# Reading a nanobody's interface with YoeB

The starting design is a 123-residue nanobody that rests its CDR2 loop against the helices of its target and lays CDR3 along a neighbouring strand. That target is the mRNA interferase YoeB from Candidatus Daviesbacteria. All structures here are computer predictions, and every outcome comes from evaluating the modelled interface rather than from an experiment.

Target sequence: MKPMRPKQILYTSHFLRQIKKIPGEEKKLLGKFEKIFRQDCFDCRLKTHKLSGKLDGFWACSVSYKTRILFEVGKDNVVTLNDIGSHDIYK

Starting nanobody: EVQLVESGGGLVKPGGSLRLSCAASGFAISDYSLAWFRQAPGKEREFVSAIYVLGSTDYADSVKGRFTISRDNAKNSLYLQMNSLRAEDTAVYYCAARPGGGGESFGTPNAVWGQGTLVTVSS

Co-folded model of the target and the binder:
């Protein structure tokens, strides 16, 4: 994947509610994720991959082995974070 | 009414420490990217440090290792711990908040700025 630095990162209301539920010990991993994501949302460390089926048009990436983020890439490199959670976010 | 109010500035000797506070009202800082900027007399305002929605941080090279940005969502406040202060750190310090988005500058029309707090580092 070619590098893509998000011009702007938007957060859905759902995403913001979900991050408040993340345990405090995992919040440090969120910060590490964000630092990488702000520079390149396709960085190989994030394991970013495109989704298909009913989630066609969405991307998934990893905060940790158990925590994933669902996001969209819009026009002009505007990125929207839609959901965060376990593998259940794919359902 | 959306507002940011800085406090904690003052006069300090070189090598000393100060802790700046920025109290937000009218919005929840947890949903915002937050930053400190400073402006010395006769100079352009310059970036000092930022903390983003998910907790990542950035620092200007001139302050790395000496300054620490932090936030307390429960108190709706942003902080800047300044250690090992130098004369060149003398400036008016401003806090800023940018709604929603991460990677953009704080110079957008929808950014909120405080009025500033003066830090003077002098013998």
């Amino acid at each position: 994947m070619k590098p893509m630095r998000p011009k702007q990162i938007l957060y859905t209301s759902h995403f913001l509610r979900q991050i408040k539920k993340i345990p405090g010990e995992e919040k440090k991993l969120l910060g590490k994720f964000e630092k990488i994501f702000r520079q390149d949302c396709f960085d190989c460390r994030l394991k970013t991959h495109k989704l298909s089926g009913k989630l066609d048009g969405f991307w998934a990436c990893s905060v940790s082995y158990k925590t994933r983020i669902l996001f969209e890439v819009g026009k002009d490199n505007v990125v929207t974070l839609n959901d965060i959670g376990s593998h259940d976010i794919y359902k | 009414e959306v507002q940011l109010v800085e406090s904690g500035g003052g006069l300090v000797k070189p090598g000393g420490s100060l802790r700046l506070s920025c109290a937000a009202s009218g919005f929840a800082i947890s949903d915002y990217s937050l930053a400190w900027f400073r402006q010395a007399p006769g100079k352009e305002r310059e970036f000092v440090s930022a903390i983003y929605v998910l907790g990542s941080t950035d620092y200007a090279d001139s302050v790395k290792g000496r300054f620490t940005i932090s936030r307390d969502n429960a108190k709706n406040s942003l902080y800047l711990q300044m250690n090992s202060l130098r004369a060149e750190d003398t400036a008016v310090y401003y806090c800023a908040a940018r709604p929603g988005g991460g990677g953009e500058s704080f110079g957008t029309p929808n950014a909120v700025w405080g009025q500033g707090t003066l830090v003077t580092v002098s013998s």

Numbering runs sequentially along each chain, without an antibody scheme, and residues belong to the nanobody unless marked as the target's.

In CDR2, Leu54 nestles among target Phe15, Ile19, Leu30 and Phe33, while the backbone from Val53 to Ser56 hydrogen-bonds to target Glu34. Nearby, Asp58 pairs with positive charges on the helix. In CDR3, Gly101 makes a backbone hydrogen bond with target Ile9. Each step alters the best design so far, and its changes carry forward only if the variant scores higher.

## 1. What does Tyr52Asn/Gly55Arg do?

Tyr52 leans on target Arg38, and the Gly55 backbone bonds to target Glu34. Predicted affinity decreases sharply from the starting design. The variant cannot be placed reliably, perhaps because asparagine lacks the broad ring that lay against the arginine.

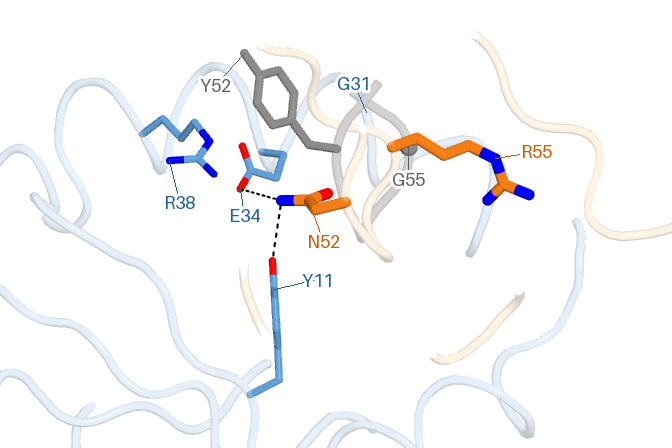
Tyr52Asn/Gly55Arg near target Glu34 and Arg38, with old side chains in gray, new ones in orange and target residues in blue. The close-ups each come from a single predicted structure, whose polar contacts are dashed; the text follows the consensus of the predictions, so the two can differ.

## 2. How does Asp58Glu/Gly100Ala/Gly102Ser/Glu104Tyr fare?

Asp58 forms salt bridges with target Lys35 and Arg38, both glycines graze the strand, and Glu104 rests on target Gln8. The variant scores below the start. Ala100 and Tyr104 add packing, but the salt bridges disappear, as do hydrogen bonds from Ser56, Thr57 and Gly101. The extra packing apparently cannot repay those polar losses.

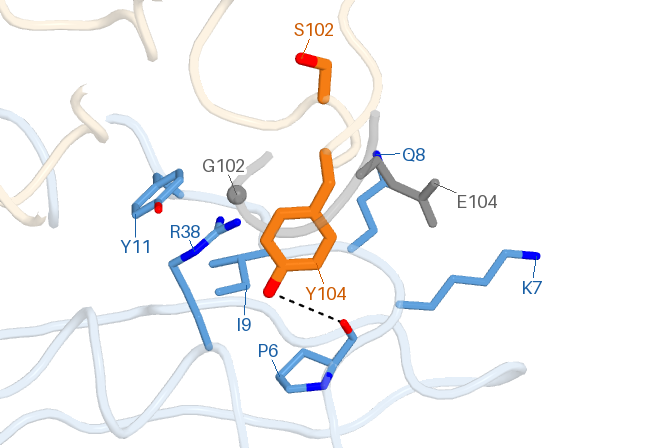
Glu104Tyr and Gly102Ser beside target Lys7, Gln8, Ile9 and Arg38.

## 3. What follows from Tyr52Thr/Arg98Lys/Gly100Ser/Gly103Phe?

Of the original residues, only Tyr52 has a firm contact, with target Arg38. The set is expected to hurt considerably. Thr52 now bonds to target Glu34 and Phe103 covers target Arg38, but the backbone of residues 53 to 55 releases that glutamate. Losing this cradle for its negative charge probably outweighs the gains.

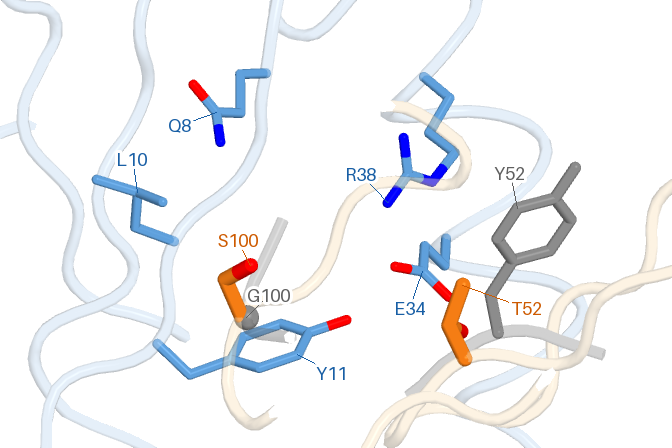
Tyr52Thr and Gly100Ser with target Tyr11, Glu34 and Arg38.

## 4. What happens with Tyr52Ser/Leu54Ser?

Tyr52 lies against target Arg38, while Leu54 fills the hydrophobic pocket between the helices. The pair is predicted to be strongly deleterious, and no dependable binding mode emerges. Small, polar serines would likely leave both surfaces uncovered.

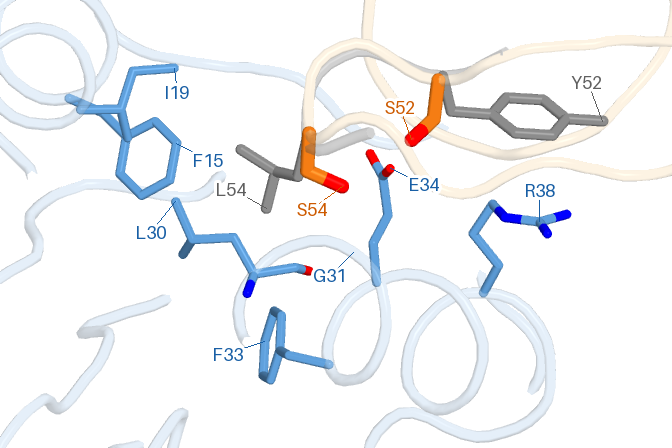
Leu54Ser/Tyr52Ser laid onto the earlier pose, near target Phe15, Ile19, Phe33 and Arg38.

## 5. Where does Val53Lys/Ser56Lys/Thr57Pro/Gly101Glu lead?

Val53 touches target Tyr11, Ser56 bonds to target Glu34 and Arg38, and the Thr57 and Gly101 backbones bond to target Lys35 and Ile9, respectively. This variant scores far below the start, with its placement uncertain. Long charged side chains may crowd the interface and proline may distort CDR2, but their effects cannot be separated.

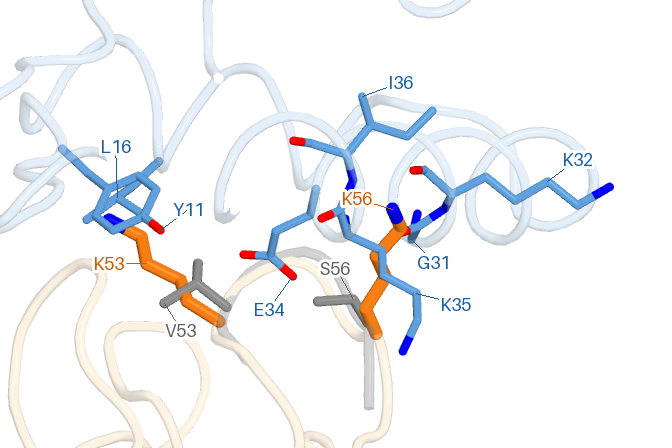
Ser56Lys and Val53Lys overlaid on the earlier pose, with target Tyr11, Glu34 and Lys35.

## 6. What is the effect of Tyr52Ile/Val53Ile/Leu54Val/Arg98Gly?

Tyr52, Val53 and Leu54 meet the target's Arg38, Tyr11 and pocket, respectively, while Arg98 has no lasting partner. The changes are expected to reduce affinity greatly, and the model finds no convincing complex. Hydrophobicity alone seems insufficient: valine, for instance, is shorter than leucine and branches closer to the backbone.

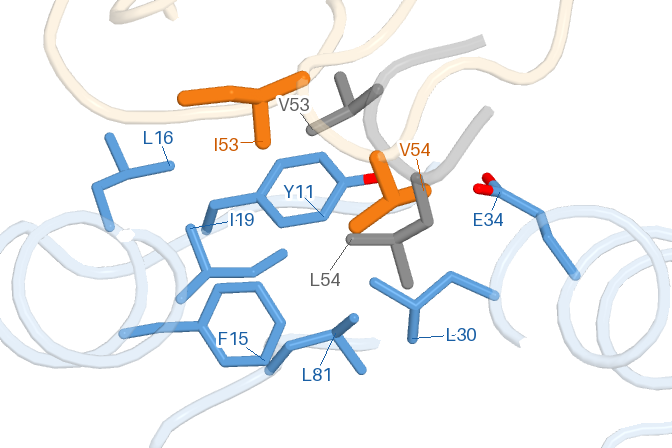
Leu54Val and Val53Ile among target Tyr11, Phe15, Ile19 and Leu30.

## 7. How do the aspartates of Leu54Asp/Gly101Asp compare?

Leu54 occupies the pocket, and Gly101 pairs with the backbone of target Ile9. Predicted affinity falls steeply, leaving no trustworthy pose. A plausible cause is the cost of burying a negative charge among hydrophobic residues and beside target Glu34, though Asp101 may contribute.

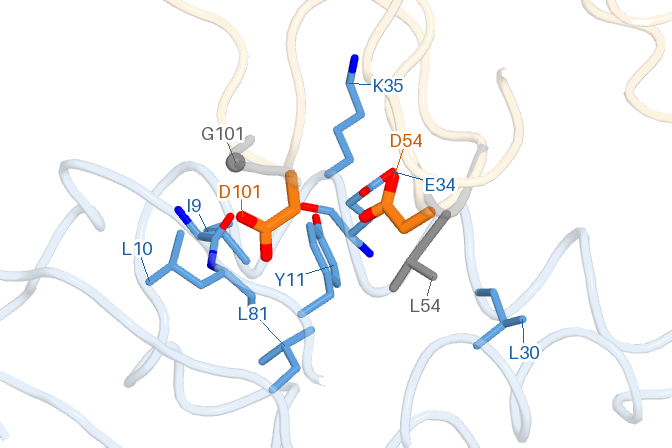
Leu54Asp/Gly101Asp superimposed on the earlier pose, near target Ile9, Tyr11, Leu30 and Glu34.

## 8. What comes of Tyr52Phe/Gly55Arg/Gly100Gln/Glu104Gln?

Tyr52 and Gly55 contact target Arg38 and Glu34, Gly100 skims the strand, and Glu104 meets target Gln8. Together the changes are expected to hurt. Phe52 and Arg55 preserve the old contacts, but Gln100 makes only glancing ones and Gln104 leaves target Gln8, which may explain the decline. Since Arg55 can be accommodated here, it probably did not cause the uncertain placement in step 1 by itself.

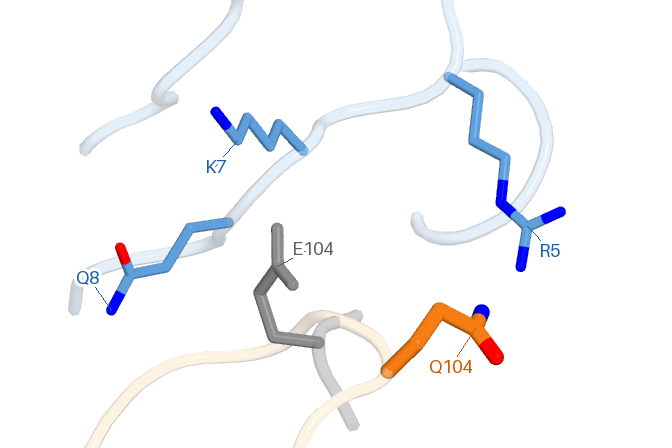
Glu104Gln beside target Arg5, Lys7 and Gln8.

## 9. How does Ala28Thr/Asp58Glu/Gly100Ala/Glu104Tyr score?

Ala28 has no stable contact, Asp58 bridges to target Lys35 and Arg38, and Gly100 and Glu104 lie by the strand. The variant scores far below the start. Glu58 retains the bridge to target Arg38, but Ser56 and Thr57 lose hydrogen bonds, and Ala100 and Tyr104 only brush the surface. As in step 2, the longer acid at 58 may unsettle its polar neighbours.

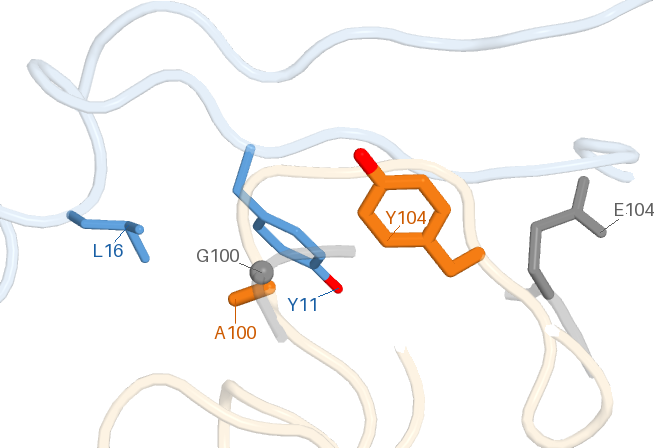
Glu104Tyr and Gly100Ala with target Tyr11 and Leu16, the old binder laid onto the new pose.

## 10. What does Val53Gln/Arg98Tyr do?

Val53 touches target Tyr11 and bonds through its backbone to target Glu34, whereas Arg98 holds nothing steadily. The pair is predicted to be roughly neutral, so the starting design stays. Gln53 reproduces valine's contacts, suggesting some latitude there. Tyr98 gains a hydrogen bond to target Gln8 as Glu104 loses its packing on that residue, possibly an even trade.

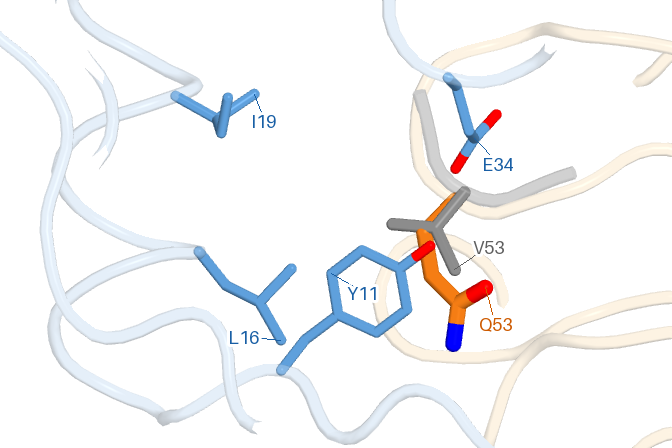
Val53Gln near target Tyr11, Leu16, Ile19 and Glu34.

## 11. What about Tyr52Lys/Leu54Phe?

Tyr52 covers target Arg38, and Leu54 sits between the helices. Predicted affinity decreases greatly, and the complex has no well-defined arrangement. Lysine may repel the arginine, while a rigid phenyl ring may not fit where leucine does.

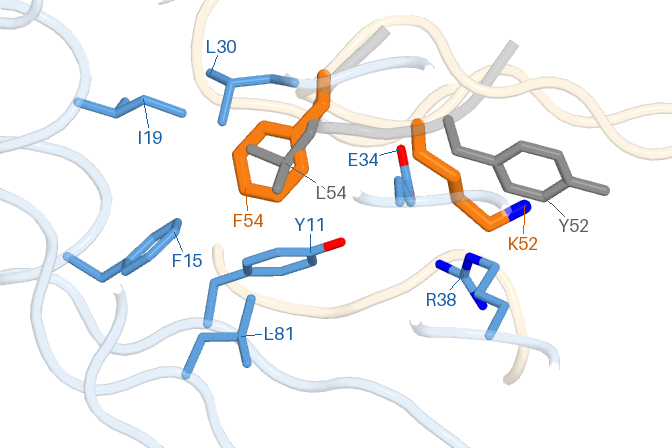
Leu54Phe/Tyr52Lys with target Phe15, Ile19, Leu30 and Arg38.

## 12. How does Tyr52Phe/Gly101Ser fare?

Tyr52 rests on target Arg38, and Gly101 holds target Ile9 through the backbone alone. Predicted affinity increases, making this the best design so far. Phe52 keeps the ring contact. Ser101 keeps the backbone bond, settles against target Ile9 and Tyr11, and hydrogen-bonds to that tyrosine, which Leu54 now also reaches. The small hydroxyl side chain looks the likelier contributor, although neither change is tested alone.

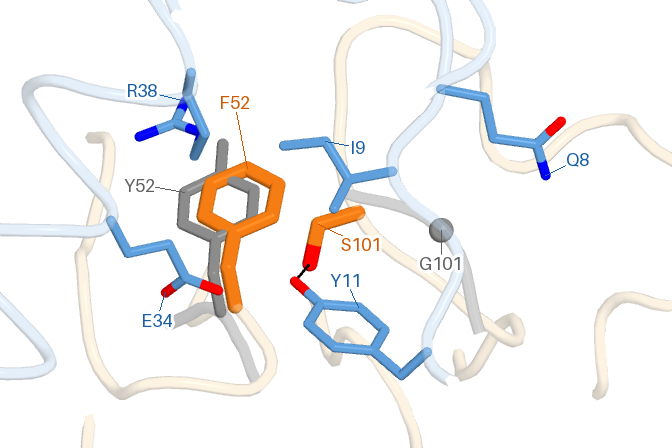
Gly101Ser/Tyr52Phe beside target Ile9, Tyr11 and Arg38.

## 13. What happens with Phe52Lys/Leu54Lys?

Phe52 lies on target Arg38, and Leu54 contacts the pocket and target Tyr11. The pair is predicted to be highly deleterious relative to step 12, with no credible docking. One positive charge would face an arginine and the other a largely nonpolar hollow, both probably costly.

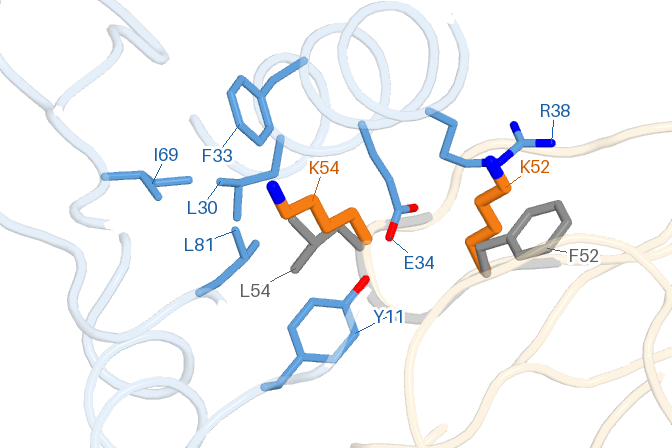
Leu54Lys/Phe52Lys placed on the earlier pose, near target Leu30, Phe33, Glu34 and Arg38.

## 14. What does Ser56Tyr do on its own?

Ser56 tucks against target Gly31, Glu34 and Lys35, hydrogen-bonding to target Glu34 and Arg38. This single change is expected to reduce affinity sharply. Tyr56 still lies against the helix, but the nanobody shifts, serine's side-chain bonds vanish, and Val53 and Gly55 let go of target Glu34. The site appears too tight for a ring, and new bonds from Asp31 and Gly100 do not compensate.

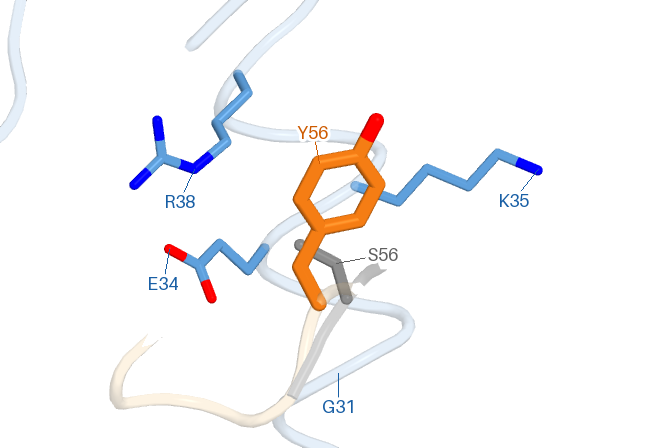
Ser56Tyr with target Gly31, Glu34, Lys35 and Arg38.

## 15. Where does Asp31Ser/Phe52Leu/Leu54Phe/Asp58Asn lead?

Asp31 in CDR1 touches target Leu16, Leu54 fills the pocket, and Phe52 and Asp58 both engage target Arg38. The variant scores far below the best design so far and cannot be positioned with confidence. Enlarging the pocket residue while removing the arginine's aromatic and acidic partners may undermine the whole helical contact.

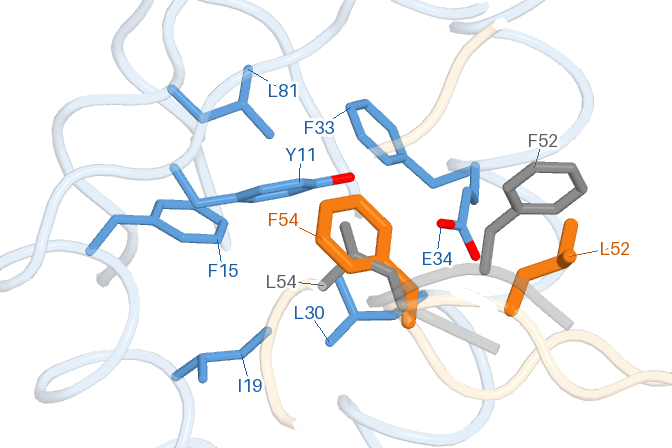
Leu54Phe and Phe52Leu among target Phe15, Ile19, Phe33 and Glu34.

## 16. What is the effect of Arg98Ser?

Arg98, near the base of CDR3, makes no consistent contact with the target. The change is predicted to be beneficial and is carried forward. Ser98 has no steady partner either, though Asp31 gains a salt bridge to target Lys20 and Leu54 loses its contact with target Tyr11. Direct contacts do not explain the gain, so the smaller, uncharged residue may act through the surrounding loops.

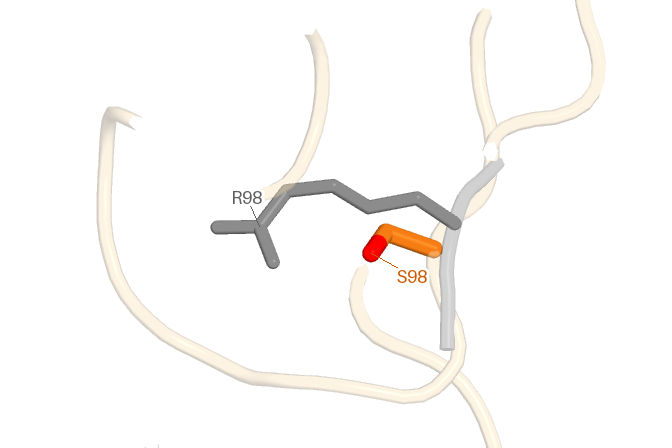
Arg98Ser, with no target residue close enough to be drawn.

## 17. How does Ser101Gly/Glu104Tyr compare?

Ser101 bonds to target Ile9 and Tyr11, while Glu104 now only grazes target Lys7. Against step 16, predicted affinity drops steeply. Gly101 merely brushes target Tyr11, without the backbone bond, and Tyr104 scarcely reaches target Arg38. CDR3 seems to have lost its hold on the strand.

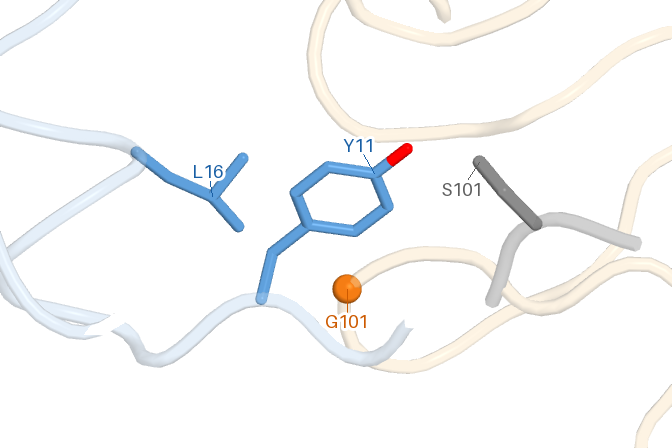
Ser101Gly near target Tyr11 and Leu16, with the old binder laid onto the new pose.

## 18. What follows from Phe52Tyr/Ser101Gly/Gly102Thr/Gly103Arg?

Phe52 meets target Arg38 and Ser101 holds target Ile9 and Tyr11, while neither glycine has a regular partner. The combination is expected to enhance affinity and becomes the best design so far.

Thr102 hydrogen-bonds to the backbone of target Lys7 and lies along target Lys7, Gln8 and Ile9. Gly101 retains the backbone bond, Ser105 gains a bond to target Gln8, and Tyr52 touches target Glu34 and Arg38. Arg103 finds no stable contact, and Thr57 releases target Lys35. Threonine, with both a hydroxyl and a methyl group, suits extended strands and may secure the loop here. That could explain why Ser101Gly fares differently than in step 17, though no change is isolated.

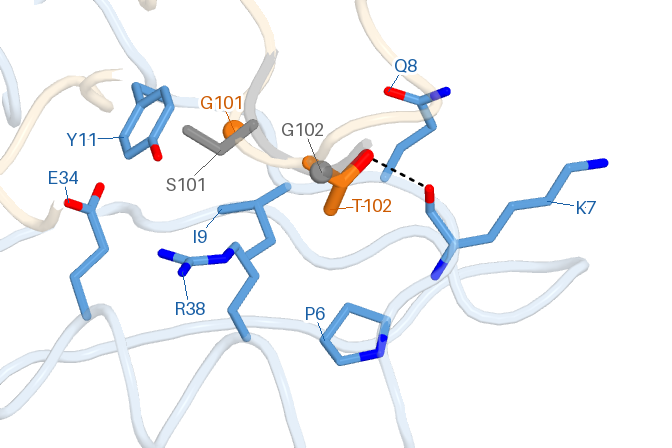
Ser101Gly and Gly102Thr alongside target Lys7, Gln8, Ile9 and Tyr11.

## 19. What comes of Tyr52Asn/Gly55Asp/Thr102Phe/Ser105Gly?

Tyr52 and Gly55 both contact target Glu34, while Thr102 and Ser105 bond to target Lys7 and Gln8. The variant scores far below step 18 and has no reliable pose. Asp55 may repel the target glutamate, and the other changes remove the ring at 52 and the hydroxyls along the strand, probably weakening both loops' contacts.

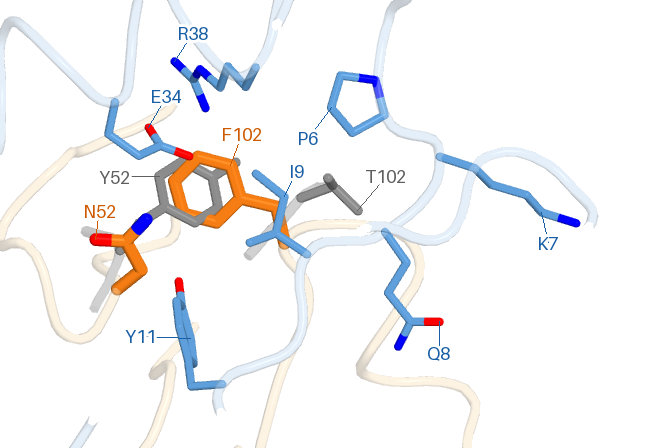
Thr102Phe and Tyr52Asn with target Lys7, Gln8, Glu34 and Arg38.

## What does YoeB want from a binder?

The best design overall comes from step 18. It differs from the start by Arg98Ser/Gly102Thr/Gly103Arg, scores far above it, and has a confidently predicted interface.

Final nanobody: EVQLVESGGGLVKPGGSLRLSCAASGFAISDYSLAWFRQAPGKEREFVSAIYVLGSTDYADSVKGRFTISRDNAKNSLYLQMNSLRAEDTAVYYCAASPGGTRESFGTPNAVWGQGTLVTVSS

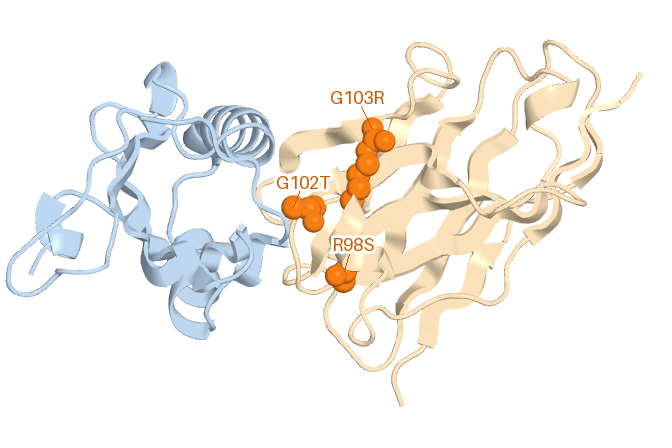
The whole final complex, with the target in pale blue, the binder in pale orange and side chains that differ from the start as orange spheres.

On the helices, the predictions favor keeping CDR2 much as it began. That means leucine at 54 for the pocket, tyrosine or phenylalanine at 52 against target Arg38, a small serine at 56, and a backbone that cradles target Glu34. Position 53 appears to accept valine or glutamine. Every variant that replaces Leu54 or removes the ring at 52 scores far lower, although each also carries other changes.

Along the strand, they favor a backbone bond from glycine or serine at 101 to target Ile9, supported by small hydroxyl side chains: Ser101, or Thr102 with Ser105. Serine is preferred to arginine at 98 despite making no steady contact. At the edges of the final model, Asp31 and Glu104 form salt bridges with target Lys20 and Arg5, respectively.

The predictions argue against charge or a different shape in the pocket, and against bulk at 56. Variants that replace Asp58 or put tyrosine at 104 also score lower, always alongside other changes. Above all, they disfavor extra packing that costs the backbone hydrogen bonds to target Glu34 or Ile9.